Client: The target is thioredoxin: MVDAGDDDFTEVAERADVPVVVDLWATWCGPCRMVSPALEKVATDLAGRIKLVKVDVDKNPRLSRRFEVQAVPTLLILDRGETVARQAGAAPAPALRRWVEQSITTRKG

The starting minibinder is: NPFNVLYAAFFRPERIDHEEMKEIVKEMVRKDDDENVEVKVEIVDIFPAKGRVEYLVKILWRYKQ

Structure prediction before any mutation:
Amino acid sequence: MVDAGDDDFTEVAERADVPVVVDLWATWCGPCRMVSPALEKVATDLAGRIKLVKVDVDKNPRLSRRFEVQAVPTLLILDRGETVARQAGAAPAPALRRWVEQSITTRKG
Amino acid sequence: NPFNVLYAAFFRPERIDHEEMKEIVKEMVRKDDDENVEVKVEIVDIFPAKGRVEYLVKILWRYKQ
């Protein structure tokens, strides 16, 4: 999982050649603690079909405003720079896997 | 038709009415699909901090059938 911020998000997340799952998080966020390991398990299960990116919303105010973050965690799925899915809140790994698979499957048709 | 369960922390500049907070959360969850989505919100805890209030919420949602 890769950290990104206001200055490198375009290169790290928007120009990636696979779908990107973005975790918008904060250090004070209790539910955020379960999301990172759950997403890493999902990425392992999907065998490199996605890239994981983390953005600390307190350190990156331009991205926080751009994505209108009102809650943490907020999860995004980007496909070639376009937001194709968004979910507020933490969920267990099986639920996150279903959400990610459904979101990237619709892309391929 | 089971509910999907989500947990999130919402931040506000000050405390507001609990029913108002629940409606803000419901609107955010429904956003693009509010005719087809059933949402229930439970405020689990409130953490006052300097400069803001943090609401820990449990969100139950599902597509209507």

Consultant: Every structure and outcome discussed here is predicted by computation, and none is measured.

Client: What does tyrosine in place of Ala8, in the binder's first strand, do?

Consultant: The starting design, our reference, has no reliable position on the target, so Ala8 has no contacts to name. The substitution is computed to be unfavorable. The variant is not reliably placed either, so contacts cannot explain the decline.

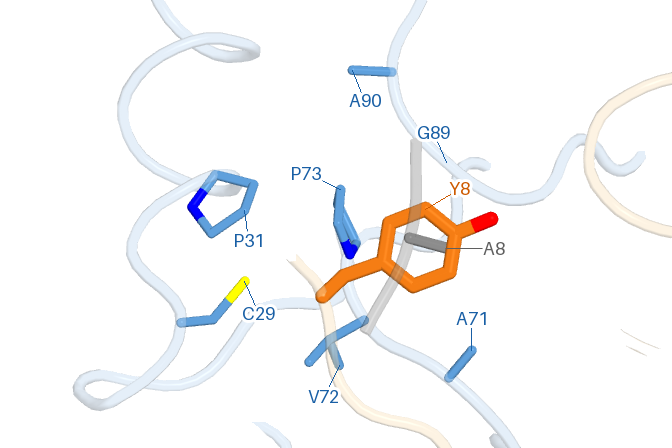
Tyrosine (orange) in place of Ala8 (gray), with target residues in blue, including Pro31, Val72 and Gly89. The close-ups each come from a single predicted structure, whose polar contacts are dashed; the text follows the consensus of the predictions, so the two can differ.

Client: And arginine in place of Lys31, in the binder's helix?

Consultant: Lys31 has no assignable partner. The exchange is computed to be neutral. It keeps the positive charge, and the docking stays uncertain.

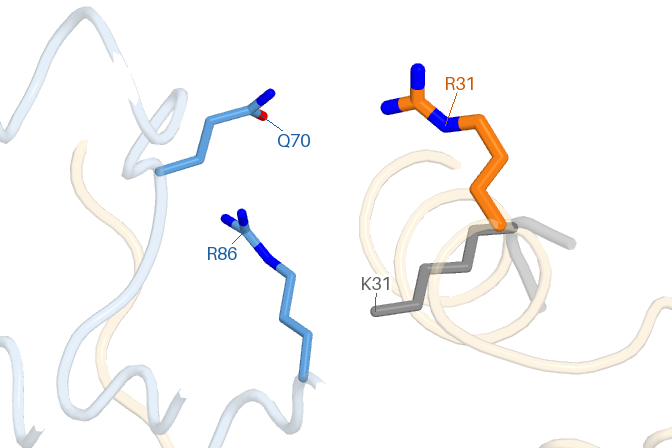
Arginine in place of Lys31, with target Gln70 and Arg86.

Client: What about tyrosine in place of Phe47, in the second strand?

Consultant: What Phe47 touches in this reference is unknown. Tyrosine is expected to make little difference, and its added hydroxyl leaves the binder without a settled orientation.

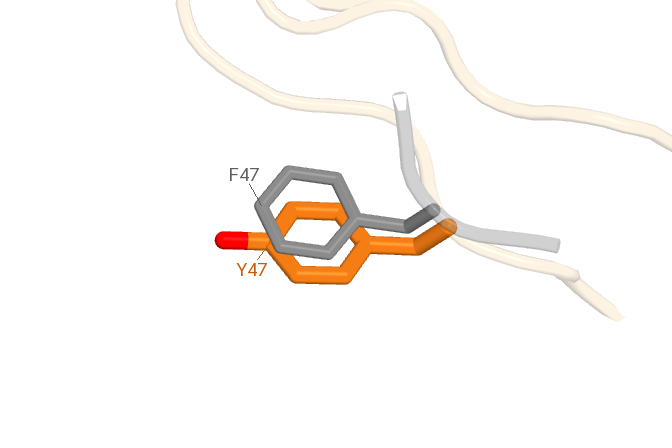
Tyrosine in place of Phe47, with no target residue near enough to draw.

Client: How does arginine in place of Ala9, in the first strand, fare?

Consultant: Ala9 has no dependable contacts to compare. Arginine is expected to hurt. It adds both length and charge, but without a credible complex neither can be blamed.

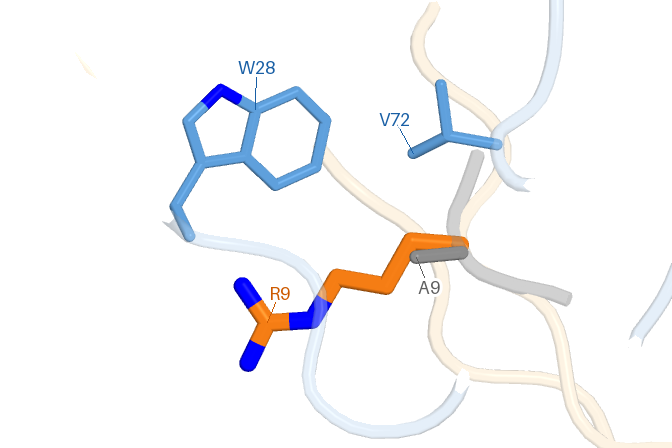
Arginine in place of Ala9, with target Trp28 and Val72.

Client: Does methionine in place of Leu56, in the third strand, matter?

Consultant: Leu56 cannot be paired with a target residue here. This variant is computed to be about level with the reference. One hydrophobic side chain replaces another, and the placement remains unresolved.

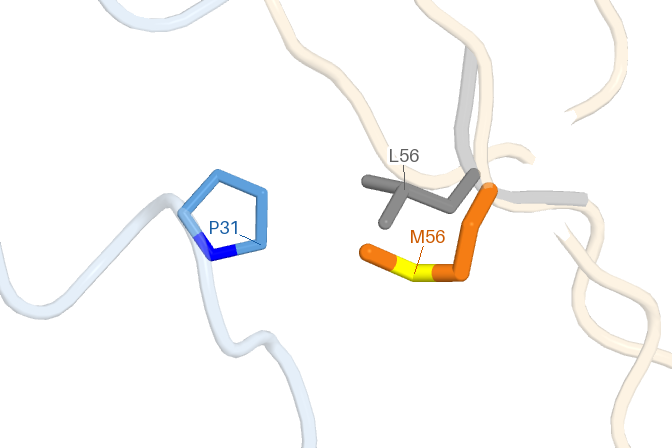
Methionine in place of Leu56, with target Pro31.

Client: And serine in place of Leu6, in the first strand?

Consultant: The partners of Leu6 are also undefined. Serine is expected neither to help nor to hurt. Since neither design docks convincingly, that says little about a small polar residue here in a formed interface.

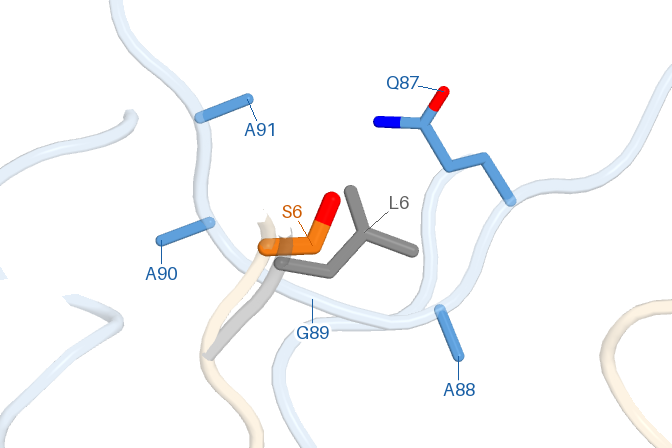
Serine in place of Leu6, with the target stretch from Gln87 to Ala91.

Client: What happens with valine in place of Phe10, on the same strand?

Consultant: Phe10 has no trustworthy contacts. The substitution is computed to be strongly favorable, and this variant becomes the reference. The binder now takes a definite position, with Val10 just grazing target Gln70 and Ala71. So light a contact suggests that the gain comes from removing an obstructing ring, perhaps aided by valine's preference for strands.

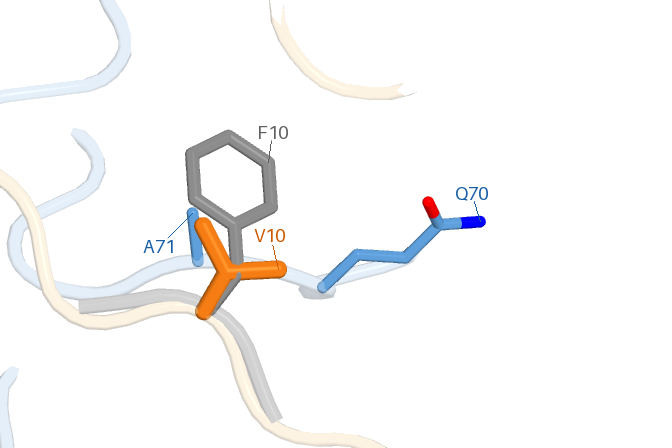
Valine in place of Phe10, with target Gln70 and Ala71.

Client: With Val10 carried forward, what about phenylalanine in place of Leu6?

Consultant: Leu6 now rests against target Gln87, Gly89 and Ala91. Phenylalanine is expected to hurt badly. The binder loses its defined position, probably because a rigid ring cannot fit where leucine lies close to the target's backbone.

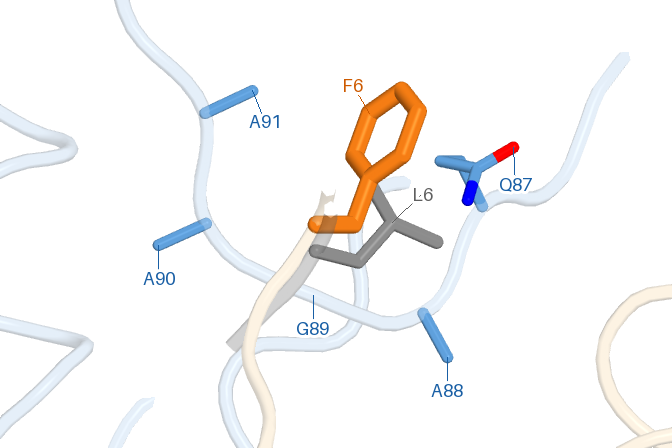
Phenylalanine in place of Leu6, with target residues Gln87 through Ala91.

Client: And isoleucine in place of Ala8?

Consultant: Ala8 lightly brushes target Pro31, Ala71, Val72 and Gly89. Isoleucine is computed to be strongly unfavorable, and no reliable docking remains. The methyl group seems to occupy a tight space, which would also fit the earlier result with tyrosine.

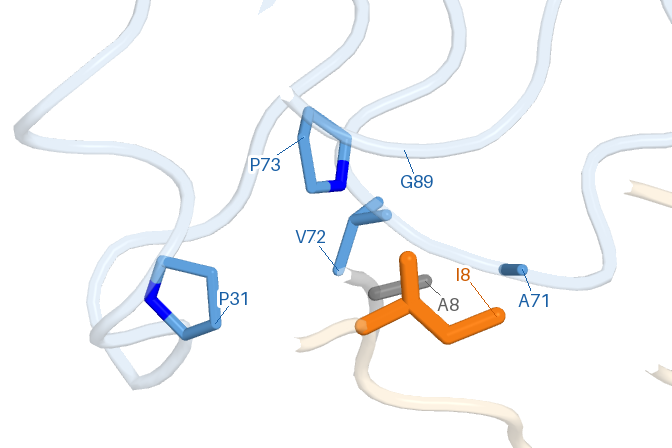
Isoleucine in place of Ala8, with target Pro31, Ala71, Val72, Pro73 and Gly89.

Client: What does tryptophan in place of Leu56 do?

Consultant: Leu56 sits against target Pro31, in a helix. The substitution is expected to hurt. Tryptophan meets target Gly30 instead, suggesting that the large ring cannot reproduce leucine's hydrophobic fit against the proline.

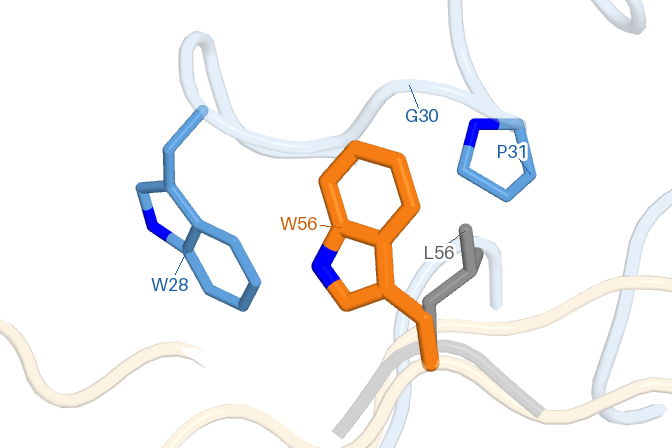
Tryptophan in place of Leu56, with target Trp28, Gly30 and Pro31.

Client: How about arginine in place of Val10?

Consultant: Val10 makes only glancing contact with Gln70 and Ala71 in a target loop. Arginine is computed to be highly unfavorable. The placement becomes uncertain again, as it is with phenylalanine, so this position probably needs a compact side chain.

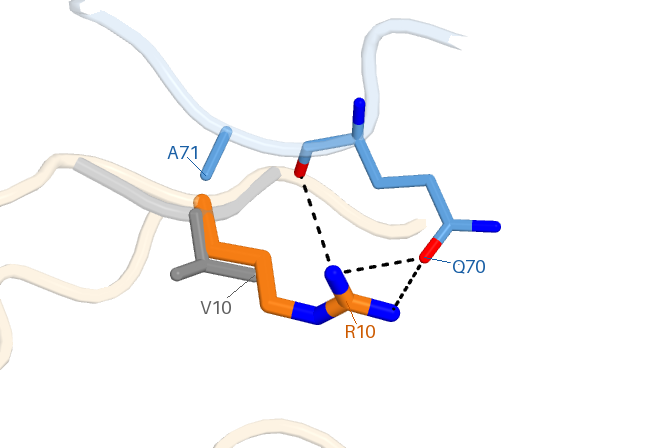
Arginine in place of Val10, with target Gln70 and Ala71.

Client: And tyrosine in place of Ala9?

Consultant: Ala9 lies against target Trp28, and its backbone hydrogen-bonds to that of target Val72. Tyrosine is computed to be unfavorable. It keeps both interactions and reaches target Cys29 and Pro31, but binder Leu56 loses its contact with Pro31. The ring may simply displace a better-fitting neighbor.

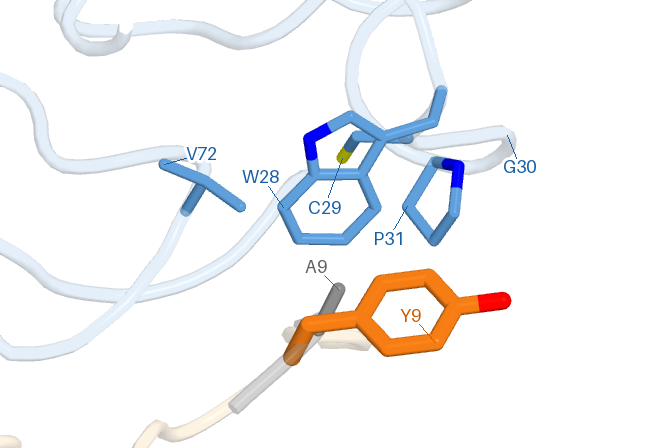
Tyrosine in place of Ala9, with target residues including Trp28, Cys29, Pro31 and Val72.

Client: What comes of histidine in place of Asp33, in the binder's helix?

Consultant: Asp33 has no consistent contact with the target. Histidine is expected to help greatly, and it joins Val10 in the reference. His33 itself only skims target Gln87, but binder Asp32 now lies against target Arg86 and Gln87, forming a salt bridge with the arginine, while binder Met28 leaves target Gln70. Removing one of two adjacent negative charges may let the helix settle against this target strand.

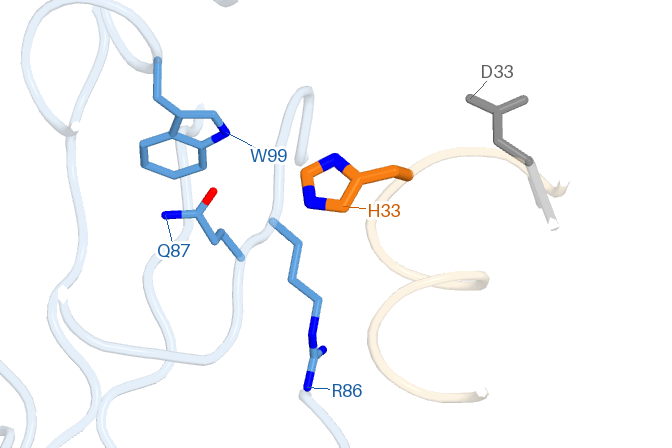
Histidine in place of Asp33, with the old binder laid onto the new pose and target Arg86, Gln87 and Trp99 shown.

Client: What about tryptophan in place of the neighboring Asp32?

Consultant: Besides that packing and salt bridge, Asp32 hydrogen-bonds to the backbone of target Ala88. This substitution is expected to hurt severely. Tryptophan touches target Arg86, Gln87 and Ala88 but makes neither polar interaction, and its bulk apparently cannot compensate.

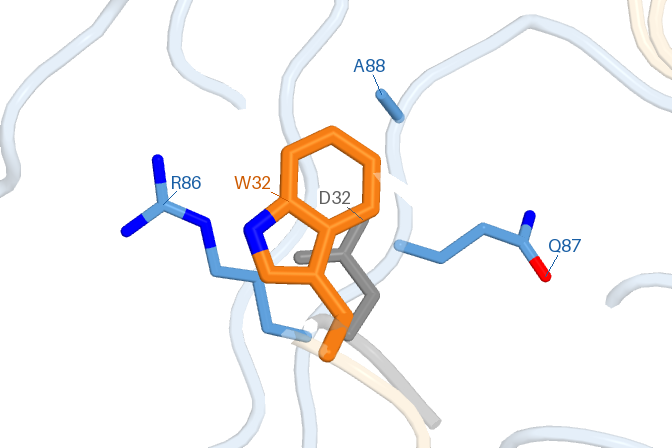
Tryptophan in place of Asp32, with target Arg86, Gln87 and Ala88.

Client: And alanine in place of Glu54, in the third strand?

Consultant: Glu54 leans on target Trp28. Alanine is computed to be favorable and is carried into the reference. Ala54 still meets Trp28, while binder Arg52 stops packing there. Binder Ala9, Val10 and His33 sit more firmly against target Trp28, Ala71 and Gln87, respectively. A small nonpolar group probably suits the indole ring better than a carboxylate does, allowing a closer fit.

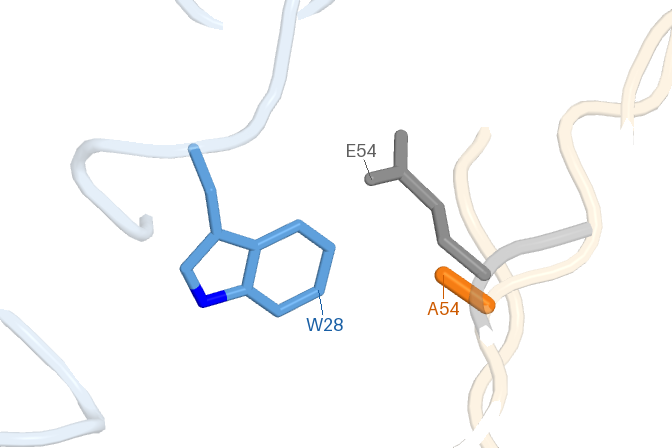
Alanine in place of Glu54, with target Trp28.

Client: How does leucine in place of Arg52, on that strand, compare?

Consultant: Arg52 forms a salt bridge with target Asp58. The variant is computed to be essentially unchanged, so the reference stands. Leucine finds no lasting target contact, which suggests that the bridge contributes little, as is common for charge pairs exposed to water.

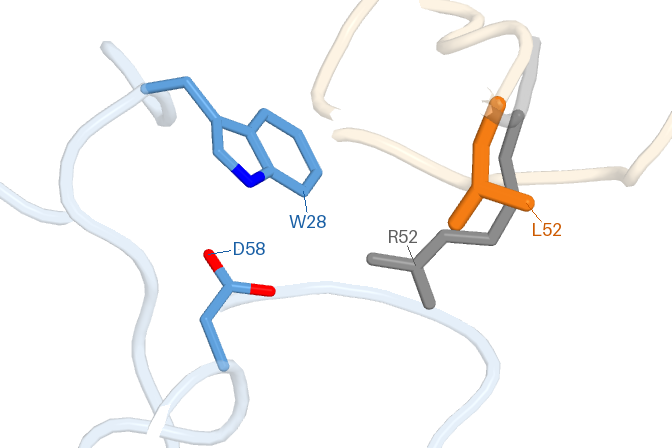
Leucine in place of Arg52, with target Trp28 and Asp58.

Client: What about methionine in place of Ala9?

Consultant: Ala9 has its contact with target Trp28 and its backbone bond to target Val72. Methionine is expected to hurt. It retains these and adds packing against target Cys29, Pro31 and Val72, but binder Val10 loses its packing on target Ala71, as does binder Phe47 on Trp28. As with tyrosine, and possibly arginine, extra bulk seems to disturb the surrounding fit.

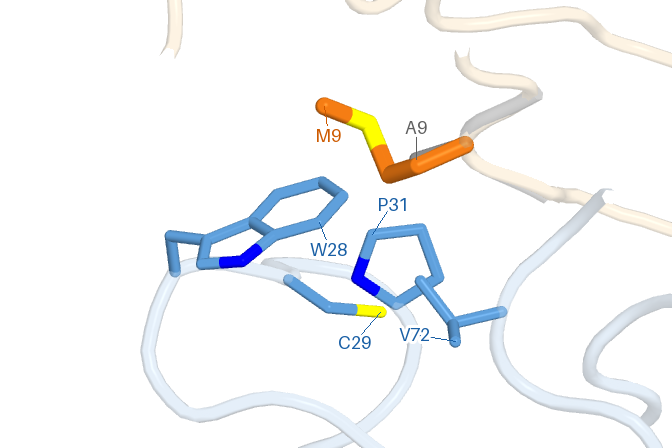
Methionine in place of Ala9, with target Trp28, Cys29, Pro31 and Val72.

Client: And arginine in place of Lys50, in a binder loop?

Consultant: Lys50 rests on target Trp28. Arginine is expected to have no appreciable effect, and lysine stays. The new side chain instead contacts target Asp58 and forms a salt bridge, apparently an even trade.

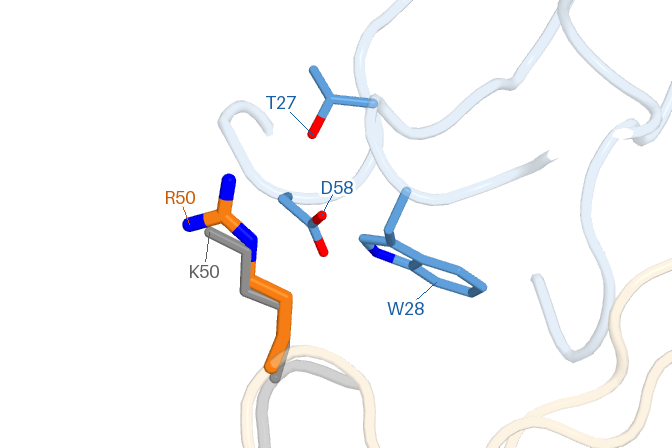
Arginine in place of Lys50, with target Thr27, Trp28 and Asp58.

Client: Which design comes out best overall?

Consultant: The one with valine in place of Phe10, histidine in place of Asp33 and alanine in place of Glu54: NPFNVLYAAVFRPERIDHEEMKEIVKEMVRKDHDENVEVKVEIVDIFPAKGRVAYLVKILWRYKQ

It is computed to be far more favorable than the start, and its interface is predicted with confidence.

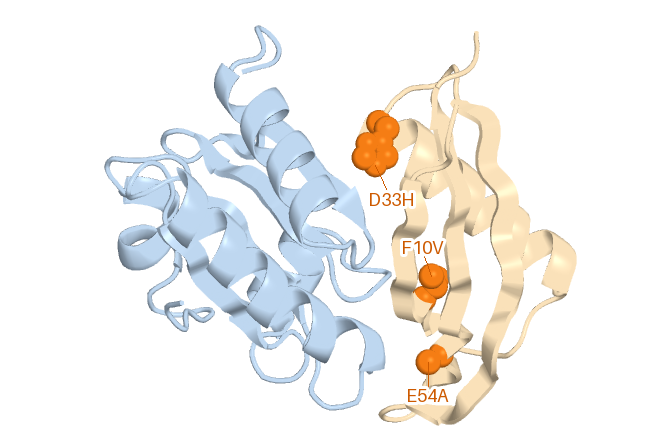
The whole final complex, with the target pale blue, the binder pale orange and side chains that differ from the start as orange spheres.

Client: So what does this target want from a binder?

Consultant: The predictions favor a strand that hydrogen-bonds backbone to backbone with the target's loops, pairing binder Tyr7, Ala9 and Phe11 with target Ala90, Val72 and Gln70, respectively. The middle of that strand does best with small side chains: alanine at positions 8 and 9, and valine at 10.

Around it they favor well-fitted, mostly nonpolar packing. Target Trp28 is surrounded by binder Ala9, Phe11, Phe47, Ala49, Lys50 and Ala54, with alanine preferred to glutamate at 54. Leucine suits binder position 6, against target Gln87 and Gly89, and position 56, against target Pro31.

On the binder's helix, where Met28 meets target Ala71, they favor histidine at 33 beside target Gln87, and aspartate at 32. In the final design that aspartate keeps its packing and its hydrogen bond to target Ala88, though the salt bridge to Arg86 is no longer evident.

They disfavor larger side chains at binder positions 8 to 10 and bulky aromatic rings at 6, 32 and 56, even where these add contacts. Salt bridges to target Asp58 appear optional, and are expected to matter much less than the close fit of the first strand.